How does a binder grip a surface that is greasy in one spot and charged in the next? The target here, the DUF7716 domain-containing protein from *Vibrio nigripulchritudo*, sets that problem. Its first few residues form an exposed, largely apolar strand. Around them lie lysines, aspartates and a glutamate, so a charge that helps at one point may repel a short distance away. The binder is an antibody Fv, with a heavy chain (HC) and a light chain (LC). Every structure and binding outcome below is computed; no measured affinity stands behind any of them.

Target: MYLPKKNKLTFSDLSKIIIESNDLNLGTFCIYTTNSDVIISERTDVYIDDYPTGDEEGEDLFSDFVIEHNLELLYYGDQFVDVINNLRAQNVPLTIENIIIAANFWLENDNFFTFSG

Starting design: VH: DVQLQESGPSLVKPSQTLSLTCSVTGDSLTLSVWSWIRKFPGNRLEYMGYVFNDEITDYNPSLKSRISITRDTSKNQYYLDLNSVTTEDTATYYCANLDKKYWGQGTLVTVSA VL: DIVLTQSPATLSVTPGNSVSLSCRASQSIRNGLHWYQQKSHESPRLLIKYAKTLVSGIPSRFSGSGSGTDFTLSINSVETEDFGMYFCQQDSSSPPTFGGGTKLEIK

Backbone model:
Amino acid sequence: MYLPKKNKLTFSDLSKIIIESNDLNLGTFCIYTTNSDVIISERTDVYIDDYPTGDEEGEDLFSDFVIEHNLELLYYGDQFVDVINNLRAQNVPLTIENIIIAANFWLENDNFFTFSG
Amino acid sequence: DVQLQESGPSLVKPSQTLSLTCSVTGDSLTLSVWSWIRKFPGNRLEYMGYVFNDEITDYNPSLKSRISITRDTSKNQYYLDLNSVTTEDTATYYCANLDKKYWGQGTLVTVSA
Amino acid sequence: DIVLTQSPATLSVTPGNSVSLSCRASQSIRNGLHWYQQKSHESPRLLIKYAKTLVSGIPSRFSGSGSGTDFTLSINSVETEDFGMYFCQQDSSSPPTFGGGTKLEIK
């Protein structure tokens, strides 16, 4: 999957792209936002950009775009893909609503949400 | 079925603008990345950039001063404009959607006096 | 920009033998490496995505391995339709870049 990097998306748009693709990128993107403490909704503005690189001291070195726009890391791509794959493994419909529930739960609890089936 | 087809001139003079059109049938241009890629003599491939919806495109930095990629959703077409070409811009130009695995057949553009 | 170095530039093989093609990145690109085949007068064809995931419809004699900076495309028991150019491509860091290619030819 080749996501539209450096573009402002709603979280709903990002979710639609992921649902339609059915082909998950395992490590070529990160999700950024202006306030990483946000509770994600359909209208939450997000950005896709590269994984940070490491400097010689082991600190994350973010892209010029992330720095210039004062963005904050919301999700590493691997973590978000794990959330989506966990939804699929639970045999839960992959809908925007369910993605939002799972994404918010993971951010709050550092664990996967279990849907009652 | 989705089909991408490049069209435009096969010969352009140095210092002119190279303008190409990609016509897309069988899919919409919305919520997807539509790219231009070129292949030089000697088989070197270069990613040029893309258009996504109405947002600003992300161009290859080596081309950023010379390139513009735009779209017209009413015609289901997207475009490449490359300014101030030199003979080093001679290449086969492809329109592509890498995520959906669609490629045009390519069009050879020669830049020659 | 991430430089992808492919080796060897040309690989001559007798059909039925197995080969491995190398792609090295100038810095870590994690698993964001993809392999393409391009035959004369054709558009590139995706074989392997995300280093090791075989694309639907691609023969199982193709496989990919590696992560970080060192990647390999393997072809078990090369068939006559496999001859052509092979390119690696990364999209882990902007801009996306391609390797210089490996030409696979009949010995």
């Amino acid at each position: 999957m080749y996501l539209p990097k450096k573009n402002k998306l709603t979280f709903s748009d990002l979710s639609k792209i992921i649902i339609e693709s059915n082909d998950l990128n395992l490590g070529t993107f990160c999700i950024y936002t202006t306030n990483s403490d946000v509770i994600i909704s359909e209208r939450t503005d997000v950005y896709i950009d590269d994984y940070p690189t490491g400097d010689e001291e082991g600190e994350d070195l973010f892209s010029d775009f992330v720095i210039e726009h004062n963005l904050e890391l919301l999700y590493y791509g691997d973590q978000f893909v794990d959330v989506i794959n966990n939804l699929r493994a639970q045999n839960v419909p992959l809908t925007i609503e369910n993605i939002i529930i799972a994404a918010n739960f993971w951010l709050e609890n550092d664990n996967f949400f279990t849907f009652s089936g | 079925d989705v089909q991408l087809q490049e069209s435009g001139p096969s010969l352009v003079k140095p210092s002119q603008t190279l303008s190409l059109t990609c016509s897309v049938t069988g899919d919409s241009l919305t919520l997807s990345v539509w790219s231009w890629i070129r292949k030089f003599p000697g088989n070197r491939l270069e990613y040029m950039g893309y258009v996504f919806n109405d947002e600003i495109t992300d161009y290859n930095p080596s081309l950023k001063s010379r390139i513009s990629i735009t779209r017209d959703t009413s015609k289901n077409q997207y475009y490449l404009d490359l300014n101030s070409v030199t003979t080093e811009d001679t290449a086969t130009y492809y329109c592509a959607n890498l995520d959906k695995k669609y490629w045009g057949q390519g069009t050879l553009v020669t830049v020659s006096a | 920009d991430i430089v992808l170095t492919q080796s060897p530039a040309t690989l001559s093989v007798t059909p039925g033998n197995s080969v491995s093609l190398s792609c090295r990145a100038s810095q870590s690109i994690r698993n964001g490496l993809h392999w393409y085949q391009q035959k004369s007068h054709e558009s590139p064809r995706l074989l392997i995505k995300y280093a090791k995931t075989l694309v639907s419809g691609i023969p199982s004699r193709f496989s990919g391995s590696g992560s970080g900076t060192d990647f390999t495309l393997s072809i078990n028991s090369v068939e006559t339709e496999d001859f052509g150019m092979y390119f690696c491509q990364q999209d882990s860091s902007s801009p996306p870049t391609f390797g210089g290619g490996t030409k696979l030819e009949i010995k």

Numbering runs sequentially along each chain. In the starting model, HC V33, Y47, Y50 and F52 cover the target's Y2 and P4, while HC D58 pairs with the target's K6. HC K101 and LC K49 both pair with its D23, and LC R30 pairs with its D78. Each variant below is compared with the working design, meaning the best one so far.

### Variant 1: LC G32D and LC Y50F

Sort G32D plus Y50F, both in LC, into one of three bins: stronger binder, weaker binder, or no change. Weaker binder, by prediction, so the working design stays as it is. G32 sits in CDR-L1 at the fringe of the target's T28. Y50, in CDR-L2, hydrogen-bonds to the backbone of M1 and rests on N25 and T28. Phenylalanine has no hydroxyl to keep that bond, which may contribute, but the variant's pose is uncertain and G32D may matter as much.

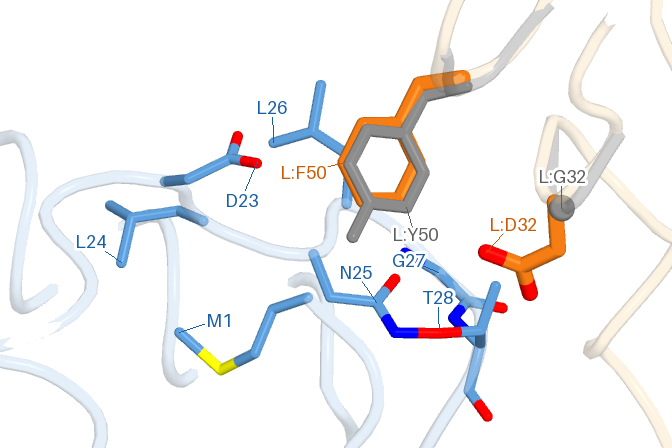
LC G32D and Y50F laid onto the earlier design's pose, near target residues M1, N25 and T28; old side chains are gray, new ones orange and the target's residues blue. In every panel, a dashed line is a polar contact in that particular model; the text goes by what most predictions agree on, which may be fewer bonds.

### Variant 2: HC E55D, LC G32A and LC S92F

Does combining HC E55D, LC G32A and LC S92F weaken or strengthen binding to the target? It is predicted to weaken it, and the working design is kept. All three original residues sit at the edge of the interface: HC E55 near the target's N7, LC G32 near T28, and LC S92 near K5, T28, D50 and Y51. The largest change is S92F, and a bulky ring may fit poorly where a small serine sat. With no reliable pose, that remains a guess.

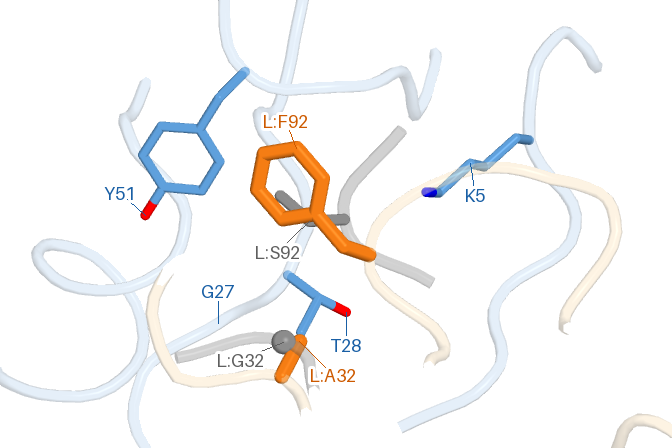
LC G32A and S92F, with target residues K5, G27, T28 and Y51.

### Variant 3: LC Y50Q and LC S92N

Does the pair Y50Q and S92N, both in LC, strengthen or weaken the complex with the target? The prediction is that it weakens it, so neither substitution is carried forward. Y50 again gives up its hydrogen bond to the M1 backbone and its contact with N25 and T28, while S92 is only a peripheral neighbor. Glutamine can still hydrogen-bond, but the variant's pose is too uncertain to show whether it does, or which substitution costs more.

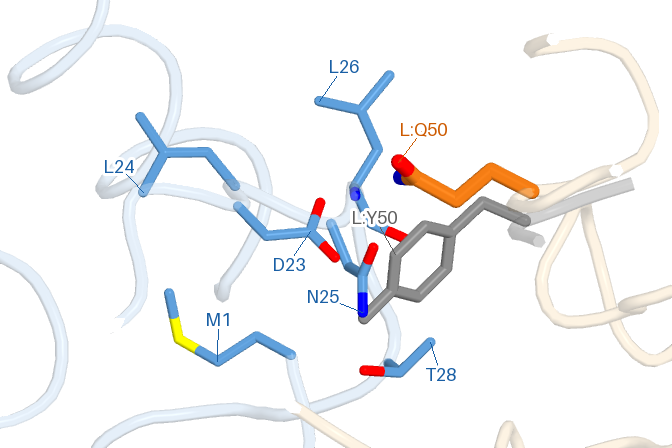
LC Y50Q, with target residues M1, N25, L26 and T28 among those drawn.

### Variant 4: HC Y50H and LC R30M

Would you be so kind as to say whether the variant with HC Y50H and LC R30M binds more tightly or more loosely than the working design? More loosely, according to the prediction, and the working design stands. HC Y50, in CDR-H2, covers the target's P4 and hydrogen-bonds to N7 and the K5 backbone. LC R30 lies against Y51 and forms a salt bridge with D78. Methionine carries no charge to pair with D78, a likely cost, though Y50H could share the blame.

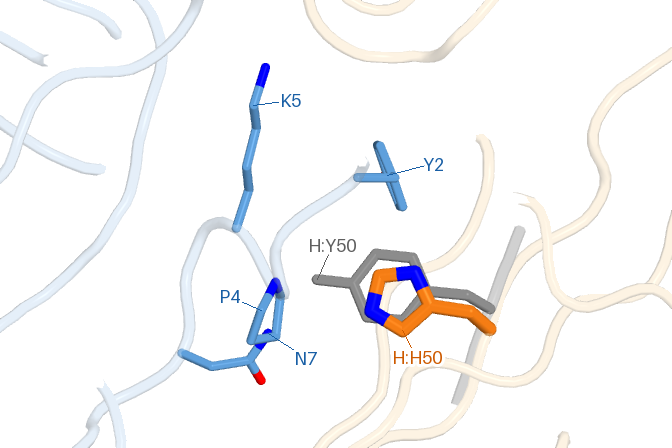
HC Y50H, with target residues Y2, P4, K5 and N7.

### Variant 5: HC D58T, LC R30Y and LC Y50I

Could I trouble you to assess whether HC D58T, LC R30Y and LC Y50I together make a better or a worse binder? A much worse one, by prediction; the working design is unchanged. HC D58 pairs with the target's K6, LC R30 with D78, and LC Y50 hydrogen-bonds to the M1 backbone. Threonine, tyrosine and isoleucine are all uncharged, so both salt bridges should go, a plausible reason for the large loss. The shares of the three can't be separated.

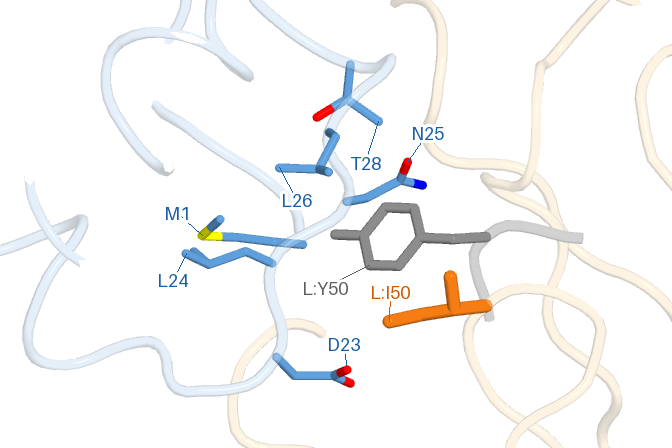
LC Y50I, with target residues M1, N25, L26 and T28 among those drawn.

### Variant 6: HC L31Y and HC D99N

Sort L31Y plus D99N, both in HC, into a bin: stronger binder, weaker binder, or no change. Stronger binder, the prediction says, and this variant becomes the working design. Y31 stays against the target's D13 and K16 and adds a hydrogen bond to K16. N99 keeps its hydrogen bond to the Y2 backbone but no longer places a negative charge near D23, which may ease repulsion. HC K100 also gains a salt bridge with E20, while HC Y50 loses its hydrogen bonds to N7 and K5. The pair shares the credit.

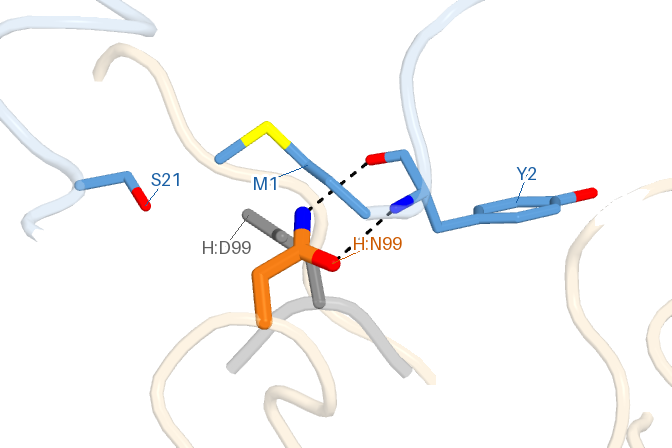
HC D99N, with target residues M1, Y2 and S21.

### Variant 7: LC Y50K and LC S93G

Does putting Y50K and S93G into LC weaken or strengthen binding to the target? Neither; predicted binding holds about steady, and the working design is retained. K50 loses the hydrogen bond to the M1 backbone but still lies against N25 and now reaches L26. S93 was only near K5, and G93 makes no lasting contact. The new contact with L26 may offset the lost bond.

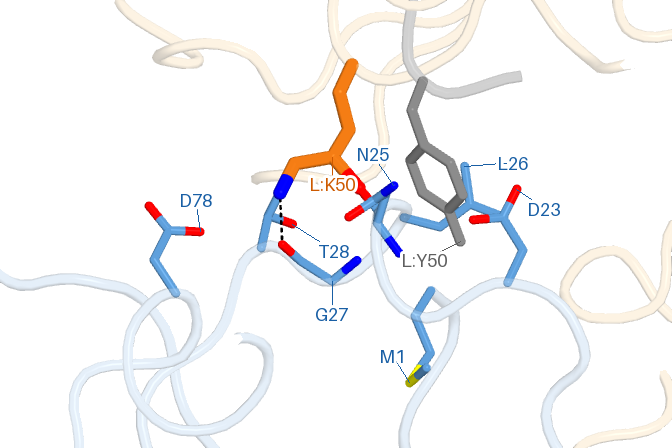
LC Y50K, with target residues M1, D23, N25 and L26 among those drawn.

### Variant 8: HC Y31F and HC F52S

Does the HC pair Y31F and F52S strengthen or weaken the complex with the target? It weakens it greatly, by prediction, so the working design stays. Y31 touches D13 and K16 and hydrogen-bonds to K16; F52 fills space against P4 and I17. Serine is too small and polar to replace that apolar surface, a reasonable explanation, although Y31F also removes a hydroxyl and the pose is unreliable.

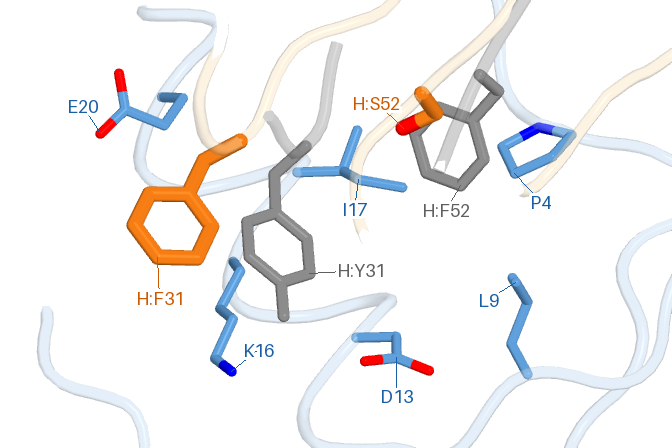
HC Y31F and F52S, with target residues P4, D13, K16 and I17 among those drawn.

### Variant 9: HC S32T and LC D91P

Would you kindly judge whether the variant with HC S32T and LC D91P binds more tightly or more loosely than the working design? Far more loosely, as predicted, and nothing is carried forward. HC S32 has no lasting target contact. LC D91, in CDR-L3, hydrogen-bonds to the M1 backbone and touches Y2. Proline restricts the backbone, so it may disturb the loop, but no dependable pose confirms this.

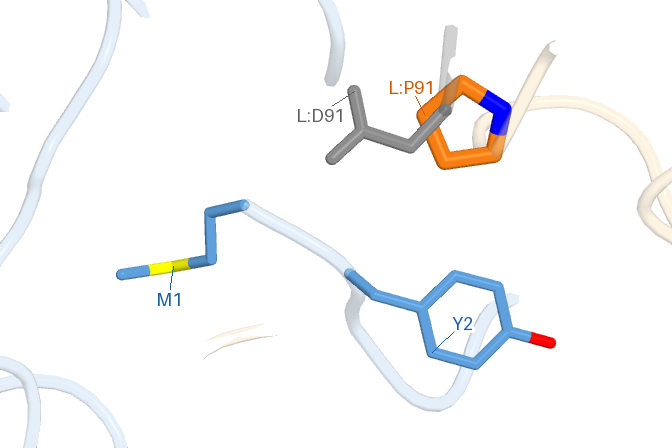
LC D91P, with target residues M1 and Y2.

### Variant 10: HC V33L, LC Y50Q and LC S94D

Could I ask whether HC V33L, LC Y50Q and LC S94D together give a better or a worse binder? A better one, by prediction, and all three enter the working design. The longer L33 touches Y2, L3 and P4, where V33 met only Y2. Q50 exchanges the bond to M1 for one to N25. D94 forms a salt bridge with K5 and a hydrogen bond to Y2; that opposite charge is one likely benefit. Y50Q also appeared in a weaker variant, so its own effect remains unclear.

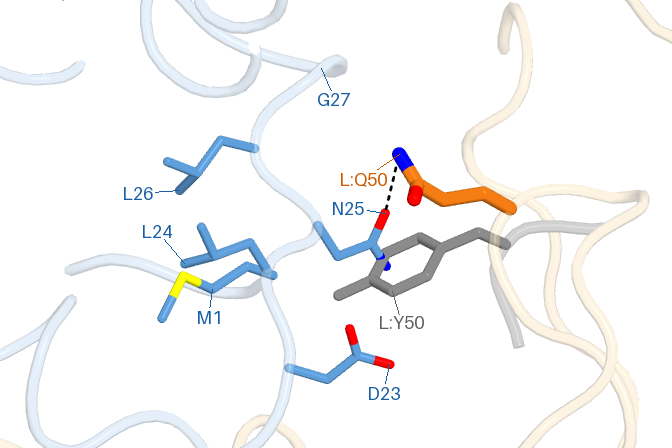
LC Y50Q, with target residues M1, D23, N25 and L26 among those drawn.

### Variant 11: LC D91A

Sort LC D91A, on its own, into a bin: stronger binder, weaker binder, or no change. Stronger binder, by prediction, and it joins the working design. D91 now sits only at the margins of M1, Y2, N25 and T28, whereas A91 rests on Y2. A small apolar side chain probably suits that aromatic neighbor better than a charged one. Elsewhere, LC H34 gains a hydrogen bond to the L26 backbone, while LC D94 loses its contacts with Y2. Because this substitution is alone, the gain belongs to it.

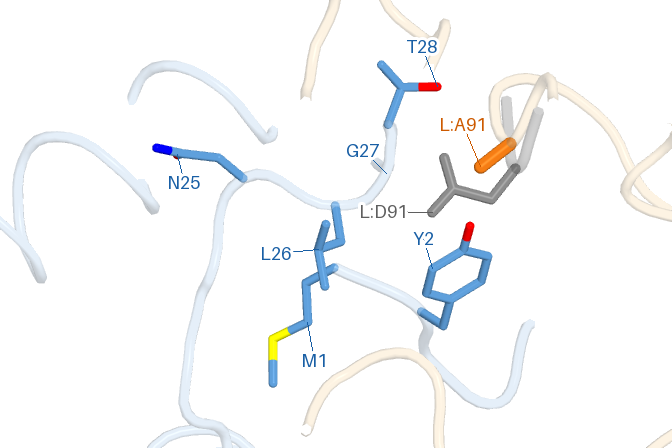
LC D91A, with target residues M1, Y2, N25 and T28 among those drawn.

### Variant 12: HC Y31L and HC L98I

Does the HC pair Y31L and L98I weaken or strengthen binding to the target? It weakens it, the prediction holds, and the working design is kept. Y31 spans D13, K16 and I17; L31 keeps the first two but loses I17. Residue 98 touches Y2 either way. Leucine's smaller side chain may cover less of the helix, but the whole pose shifts, so the cause is uncertain.

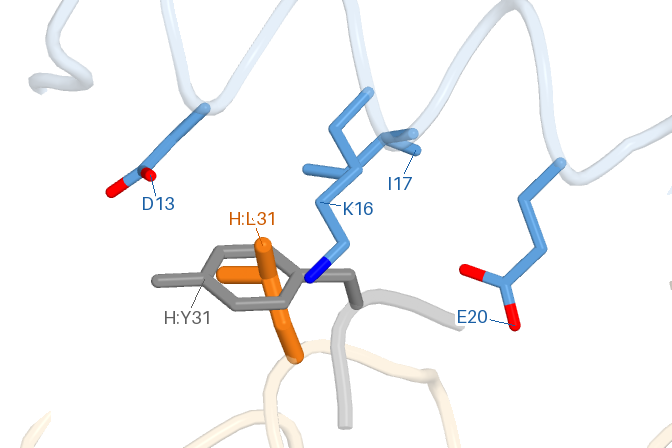
HC Y31L, with target residues D13, K16, I17 and E20.

### Variant 13: HC D54E and HC T57S

Does placing D54E and T57S in HC strengthen or weaken the complex with the target? It strengthens it, by prediction, and both are carried forward. Yet neither position, in CDR-H2, has a lasting target contact before or after. Elsewhere, the backbone of LC A91 gains a hydrogen bond to T28, while HC F52 loses P4. These contacts don't explain the gain.

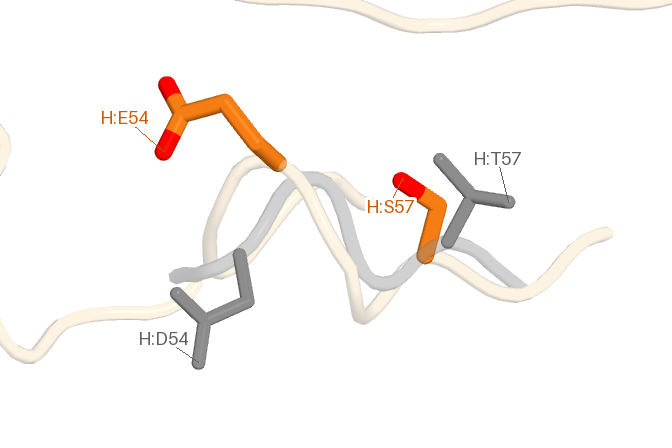
HC D54E and T57S, with no target residue close enough to be drawn.

### Variant 14: HC Y50R and LC H34K

May I ask whether the variant with HC Y50R and LC H34K binds more tightly or more loosely than the working design? Much more loosely, the prediction suggests, so the working design remains. HC Y50 covers P4, and LC H34 touches L26 and hydrogen-bonds to its backbone. Both replacements bring a full positive charge to places where neutral contact with P4 and L26 mattered, a possible cost. The pose is unreliable, and the two effects can't be separated.

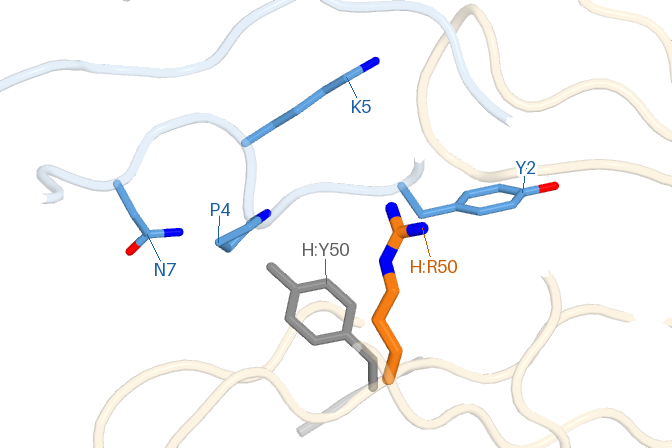
HC Y50R laid onto the earlier design's pose, with target residues Y2, P4, K5 and N7.

### Variant 15: HC N99M and HC K100D

Could I trouble you to say whether N99M and K100D, both in HC, make a better or a worse binder? A far worse one, by prediction, and the working design stays. M99 touches Y2, L3 and S21 but loses N99's hydrogen bond to the Y2 backbone. D100 bonds to the N22 backbone but gives up K100's salt bridge with E20. Putting a negative charge near E20 probably hurts, though N99M may contribute.

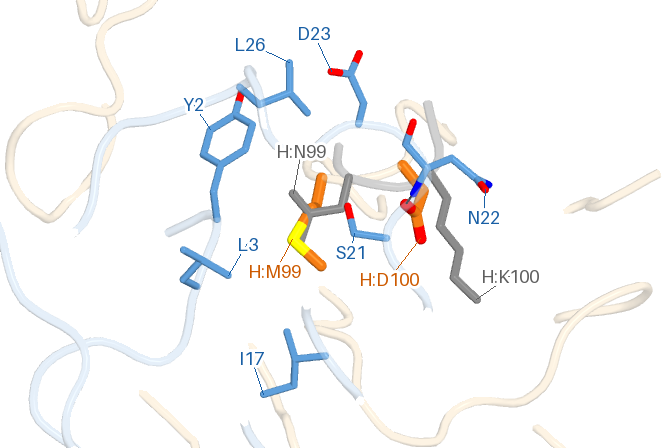
HC N99M and K100D, with target residues Y2, L3, S21 and N22 among those drawn.

### The design that emerges

The best design is the one set by variant 13, and it is predicted to bind far better than the start. It carries L31Y, V33L, D54E, T57S and D99N in HC, and Y50Q, D91A and S94D in LC.

Final design: VH: DVQLQESGPSLVKPSQTLSLTCSVTGDSLTYSLWSWIRKFPGNRLEYMGYVFNEEISDYNPSLKSRISITRDTSKNQYYLDLNSVTTEDTATYYCANLNKKYWGQGTLVTVSA VL: DIVLTQSPATLSVTPGNSVSLSCRASQSIRNGLHWYQQKSHESPRLLIKQAKTLVSGIPSRFSGSGSGTDFTLSINSVETEDFGMYFCQQASSDPPTFGGGTKLEIK

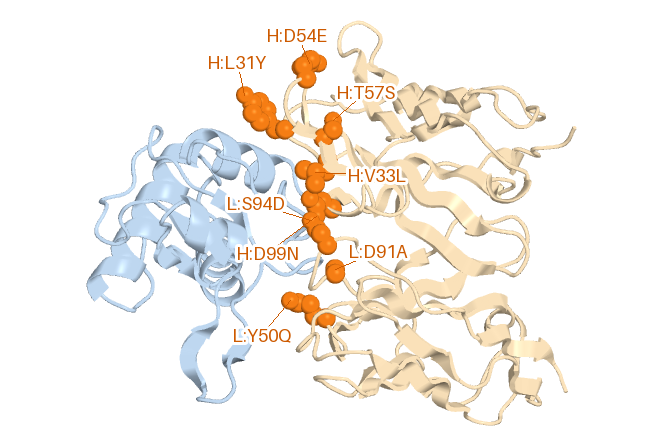
The whole final complex, target pale blue and binder pale orange, with the side chains that differ from the start as orange spheres.

### What this target wants from a binder

The predictions favor apolar and aromatic side chains around the target's first residues: HC L33 and L98 and LC A91 and P96 against Y2, and HC Y50 against P4. LC D91A is the clearest lesson, since it was tried alone. Proline at that position accompanies a large loss, so being uncharged is not enough.

Charge should be matched locally. The final model pairs HC K100 with E20, HC K101 and LC K49 with D23, and LC R30 with D78. Variants that remove the charge at LC R30 or reverse it at HC K100 all fare worse, though always alongside other substitutions. HC N99 suits its place as a neutral, polar residue bonded to the Y2 backbone.

Along the helix, tyrosine at HC 31 looks best, reaching D13, K16 and I17; phenylalanine and leucine both appear in weaker variants, each with a partner. HC F52 is best kept large and apolar against I17. LC 50 is less settled: glutamine appears in both a weaker and a stronger variant, and lysine in one that is about level. LC D94 arrives with a gain, but the final model shows no lasting contact for it. The benefit of HC D54E and T57S likewise remains unexplained.